# Side-chain changes in a nanobody modelled against an ORF6C domain

The target was an ORF6C domain-containing protein from Bacillales, and the sequence used may represent a single domain of it.

Target sequence: MGVEQETLHLGEQRRIQKAIAGKVYELESNPAVHPELFKKLYREIKSRFEVSTYKEVKREDLQEVIRYIEGWAPRKVS

The site was largely helical, with aromatic and proline side chains set among lysines. The starting nanobody met it through all three complementarity-determining regions (CDRs) and one framework residue.

Starting nanobody: DVQLVESGGGLVQPGGSLRLSCAASESDSDIPLDAWYRQGPGEQRELVAVIYPLGNTAYADSVKGRFTISRDNAKNMVYLLMSNLRPEDTAVYYCNRGADTPWGQGTQVTVSS

Residues are numbered sequentially along each chain rather than by an antibody scheme, and all changes were in the nanobody. Nothing was measured experimentally: every structure and binding effect here was a computational prediction. Each design was built from, and compared with, the best so far, called the incumbent.

## L33K, P53L and D100V

L33 in CDR1 lay against target P35 and F38, P53 in CDR2 also met F38, and D100 in CDR3 grazed target R43. Changing them to lysine, leucine and valine reduced predicted binding. No reliable pose emerged. A charge on the nonpolar P35–F38 patch may have been costly, although the three effects could not be separated.

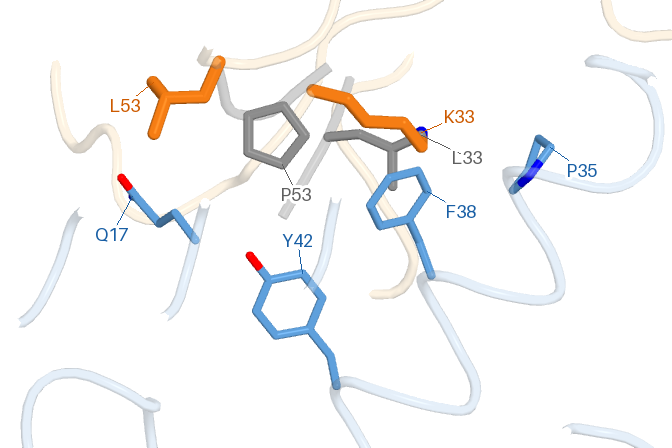
P53L and L33K near target Q17, P35, F38 and Y42, with old side chains gray, new ones orange and target residues blue. Dashes in these pictures mark polar contacts in a single prediction; some don't hold up in repeat predictions, and the text doesn't count them.

## L33R, Y52K and N56H

Besides L33, this design altered two CDR2 residues. Y52 packed against target Y25, H34 and F38 and hydrogen-bonded to H34, while N56 hydrogen-bonded to Y25. The combination was inferior by the score, and its placement was uncertain. Two flexible, positive side chains probably suited this ring-rich surface poorly.

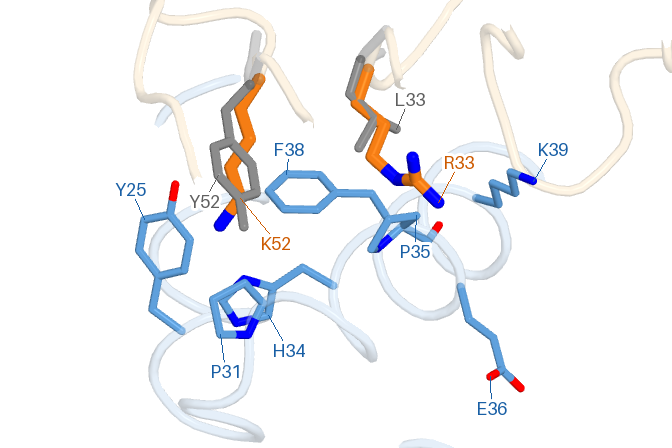
Y52K and L33R, overlaid on the earlier pose, near target Y25, H34, P35 and F38.

## I31D

I31 in CDR1 had no steady contact with the target. With aspartate there, predicted binding was greatly improved, and this design became the incumbent. D31 hydrogen-bonded to target Q17 and Y54 and formed a salt bridge with K55. Nanobody P53 and L54 also gained packing against target Y42 and Q17, respectively. The carboxylate apparently supplied a partner for polar groups that isoleucine could not engage.

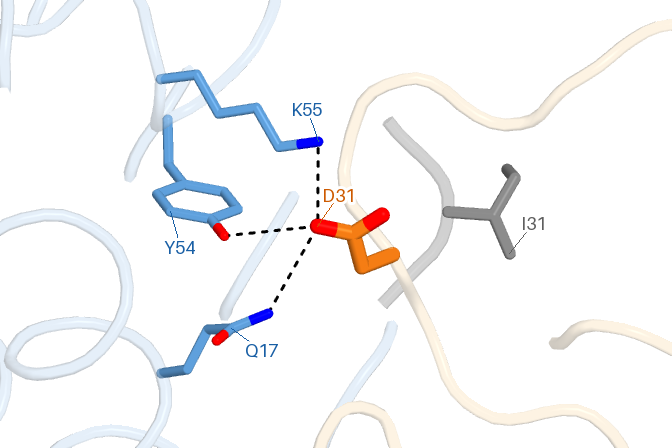
I31D with target Q17, Y54 and K55.

## D30R and D100S

D30 in CDR1 packed among target Y42, K46, T53 and Y54. It formed a salt bridge with K46 and hydrogen bonds to Y42, T53 and the Y54 backbone, whereas D100 only brushed target K39 and R43. Arginine and serine in their places proved far inferior by the score, with no dependable pose. Charge reversal beside K46 was the likelier cause, though it was not tested alone.

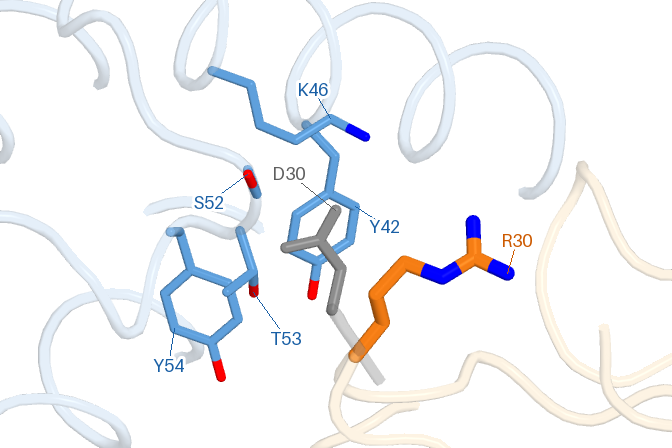
D30R with target Y42, K46, T53 and Y54.

## D31N, L54R and A99T

D31 engaged target Q17, Y54 and K55, L54 in CDR2 rested on Q17 and K18, and A99 in CDR3 skimmed E36, K39 and R43. Changing all three sharply reduced predicted binding and left the complex poorly defined. Asparagine could not keep the salt bridge, and arginine would bring positive charge toward K18; either might have contributed.

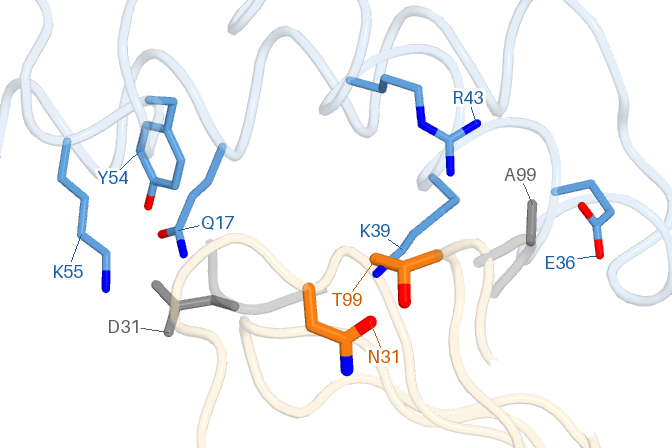
D31N and A99T, overlaid on the earlier pose, near target Q17, K39, R43 and K55.

## A99Y

Here A99, in marginal contact with target E36, K39 and R43, was changed alone. The tyrosine design was inferior by the score. Its ring touched the same residues just as lightly, so the contacts did not explain the decline.

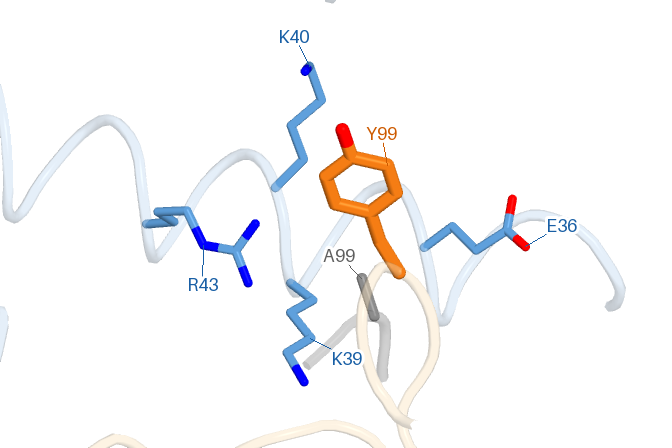
A99Y beside target E36, K39, K40 and R43.

## L33I and D100S

L33 now packed against target H34, P35 and F38, and D100 remained at the fringe of K39 and R43. Isoleucine and serine together improved predicted binding, and both were carried forward. I33 retained P35 and F38, and S100 hydrogen-bonded to target E36 through its side chain and backbone, although nanobody P53 lost contact with target Y42. Serine may have suited the acidic E36 better than aspartate had, but neither change was isolated.

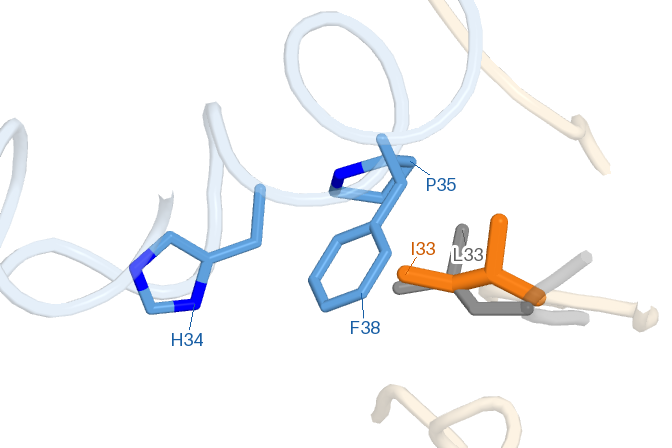
L33I against target H34, P35 and F38.

## A58M, G98Y and A99G

A58 in CDR2 sat on target P31. In CDR3, G98 lightly touched target P35 and E36, and the backbone of A99 hydrogen-bonded to E36. The design with methionine, tyrosine and glycine was superior by the score and replaced the incumbent.

M58 stayed on P31, G99 merely grazed P35, and Y98 packed against target F38, K39 and Y42. Nanobody P53 gained target Q17, while CDR1 rearranged, losing some contacts and bonding to target Y42 through the D31 backbone. The ring at 98 plausibly covered surface that glycine had left open, though the gain belonged to the set.

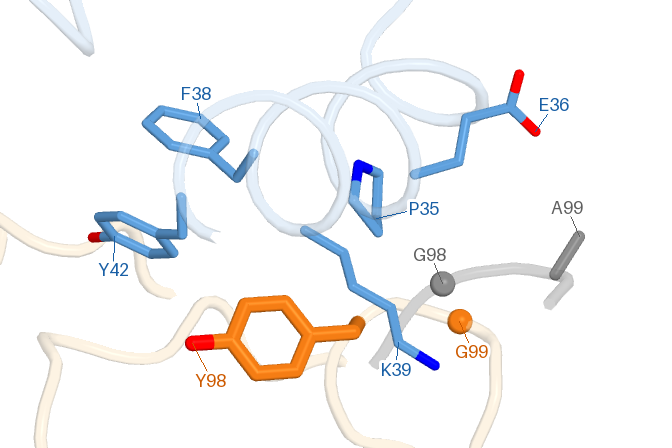
G98Y and A99G near target P35, E36, F38, K39 and Y42.

## Y52F

Y52 packed against target Y25, H34 and F38 and hydrogen-bonded to H34. Removing only its hydroxyl greatly reduced predicted binding, and no credible pose remained. The bond to H34 therefore appeared important, with the ring alone insufficient.

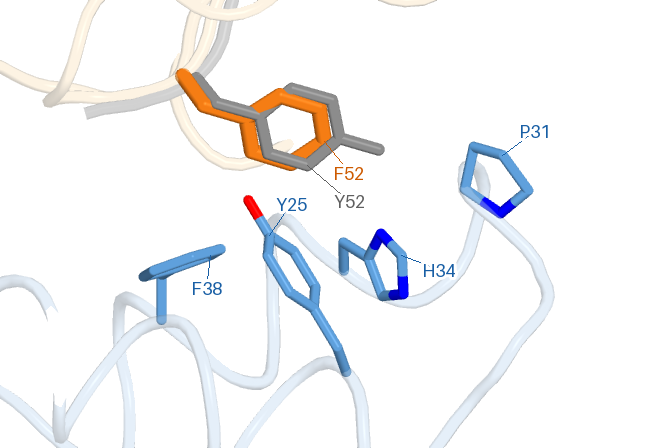
Y52F, overlaid on the earlier pose, with target Y25, P31, H34 and F38.

## L54W

L54 lay along target Q17 and K18. Tryptophan in its place scored as far inferior and could not be positioned with confidence. The indole may have been too bulky to fit against this helix.

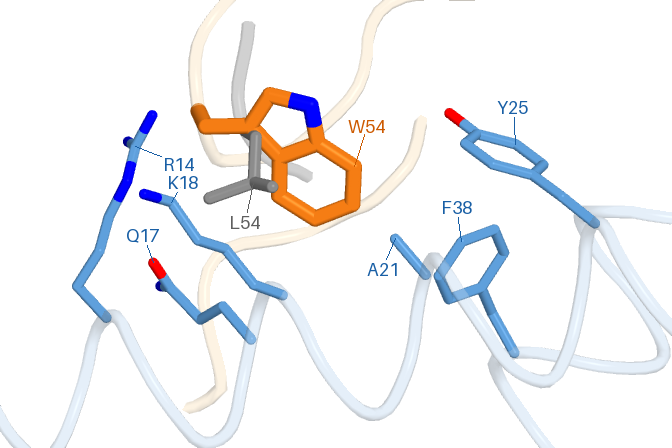
L54W near target Q17, K18, A21 and Y25.

## D31T and P53S

D31 held target Q17, Y42, Y54 and K55, and P53 packed against Q17 and F38. Predicted binding was much reduced by threonine and serine, without a trustworthy pose. The pair removed both a charge and a rigid nonpolar ring, and either loss could have mattered.

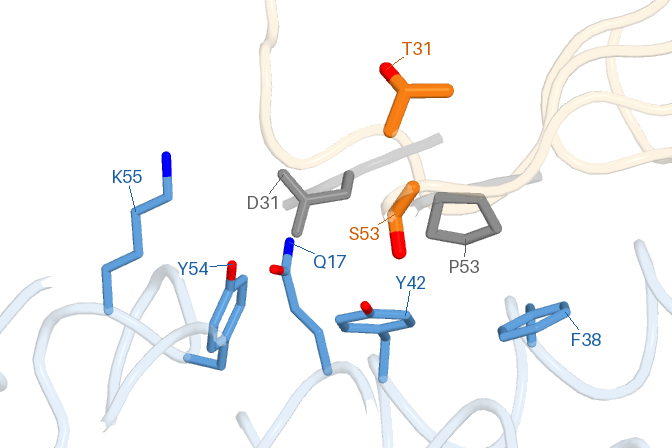
D31T and P53S with target Q17, F38, Y42, Y54 and K55.

## D31F and S100H

This design changed D31, with its polar network, and S100, which now packed against and hydrogen-bonded to target K39. It was markedly inferior by the score. F31 packed against target Q17, I20, F38, Y42 and Y54, but H100 had no steady partner. Nanobody S29 and D30 lost contacts with target T53, and the D30 salt bridge to K46 broke. Broader nonpolar contact seemingly could not replace these interactions.

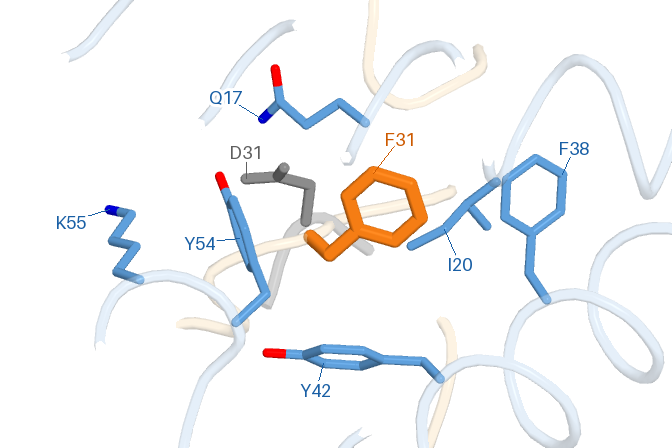
D31F among target Q17, I20, F38, Y42, Y54 and K55.

## D31I, P53V and Y98G

D31 and Y98 reverted to their starting residues, and P53 became valine. Previously D31 had paired with target K55, P53 had met Q17 and F38, and Y98 had covered F38, K39 and Y42. Predicted binding was heavily reduced.

I31 moved onto target F38, K39 and Y42, V53 kept only Q17, and G98 scarcely reached the target. Framework Y37 gained a hydrogen bond to the target A32 backbone, but nanobody S29, D30 and S100 each lost a contact. Losing the carboxylate probably contributed, consistent with the I31D result.

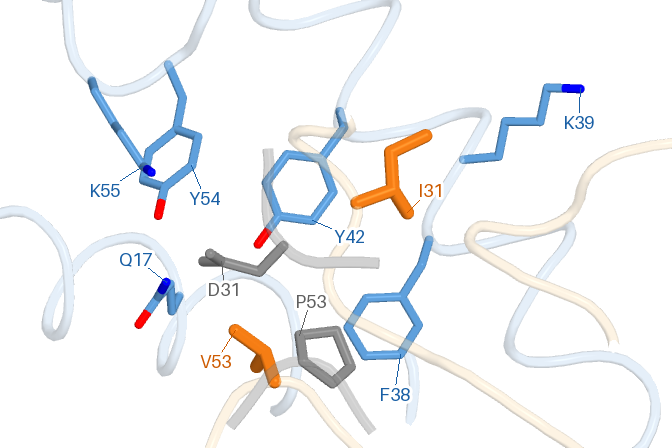
D31I and P53V near target Q17, F38, K39, Y42, Y54 and K55.

## Y98L

Y98, lying across target F38, K39 and Y42, was changed alone to leucine. The result was far inferior by the score and lacked a convincing pose, suggesting that nonpolar character was not enough here.

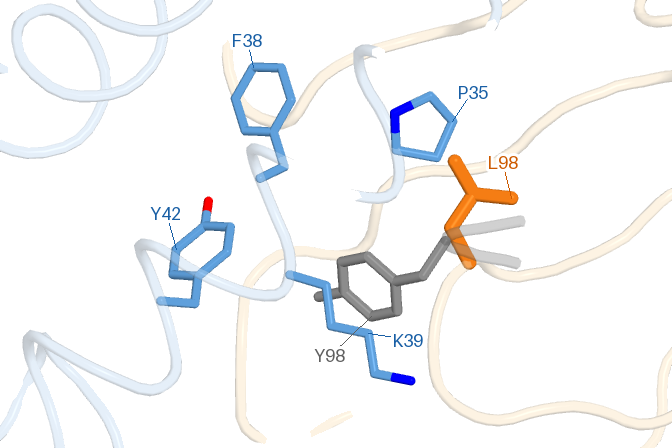
Y98L with target P35, F38, K39 and Y42.

## D30V and Y98W

D30 bonded to target K46, T53 and the Y54 backbone, while Y98 occupied the F38–Y42 surface. Valine and tryptophan strongly reduced predicted binding, leaving the pose unresolved. Valine could not reproduce the side-chain bonds of aspartate, so the effect of the larger ring remained unclear.

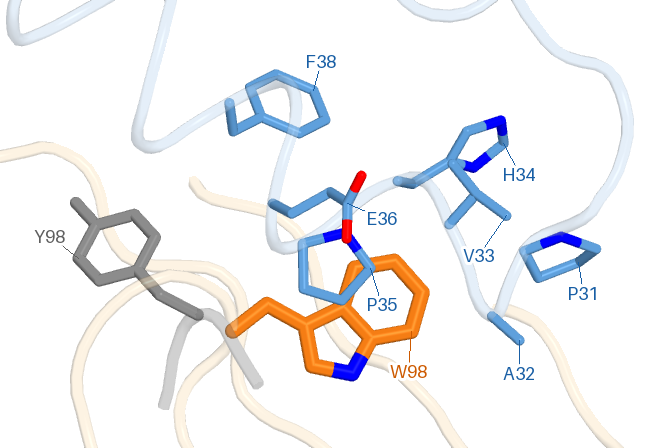
Y98W, overlaid on the earlier pose, near target H34, P35, E36 and F38.

## Y98F

Phenylalanine preserved the ring with which Y98 met target F38, K39 and Y42, omitting only the hydroxyl. By the score it was far inferior, and no reliable pose was found. The hydroxyl seemed to matter, but Y98 had shown no hydrogen bond to the target, so the contacts left this unexplained.

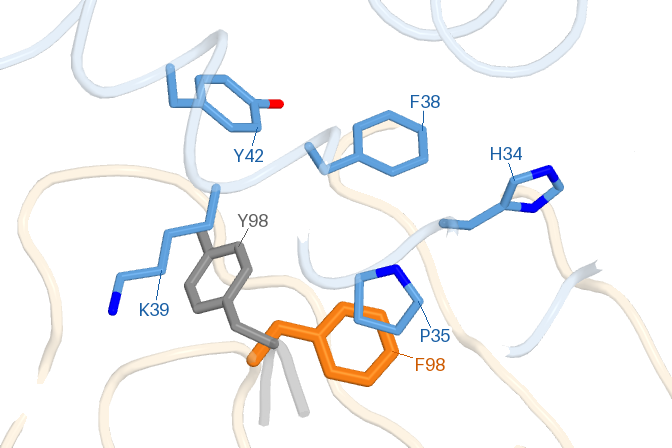
Y98F near target H34, P35, F38, K39 and Y42.

## The resulting nanobody

The best design overall carried I31D, L33I, A58M, G98Y, A99G and D100S. Its predicted binding was greatly improved over the start, and its interface was modelled with confidence.

Final nanobody: DVQLVESGGGLVQPGGSLRLSCAASESDSDDPIDAWYRQGPGEQRELVAVIYPLGNTMYADSVKGRFTISRDNAKNMVYLLMSNLRPEDTAVYYCNRYGSTPWGQGTQVTVSS

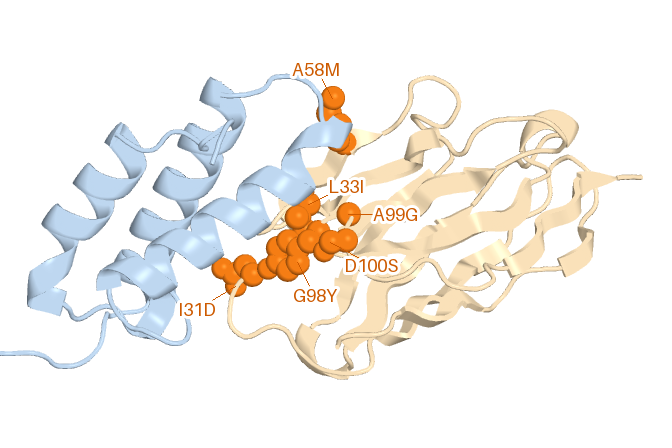
The final complex, with the target pale blue, the nanobody pale orange and side chains differing from the start as orange spheres.

## What the predictions favored

The predictions favored two aspartates in CDR1: D30 against target K46, T53 and the Y54 backbone, and D31 against Q17, Y54 and K55. D31 was the only gain traced to a single change. They also favored tyrosines at nanobody positions 52 and 98, on different sides of target F38, and phenylalanine could replace neither.

Around these, the best design used nonpolar side chains: I33 on target P35 and F38, P53 on Q17 and F38, L54 on Q17 and K18, and L47 and M58 on P31. Small polar residues completed the interface, with N56 bonding to target Y25 and S100 to K39. Most of these supporting choices were not tested individually.

The predictions argued against bulky aromatics at nanobody positions 54 and 99 and against removing either tyrosine hydroxyl. Designs that lost either aspartate, or placed positive charge at 30, 33, 52 or 54, also fared worse, although always alongside other changes.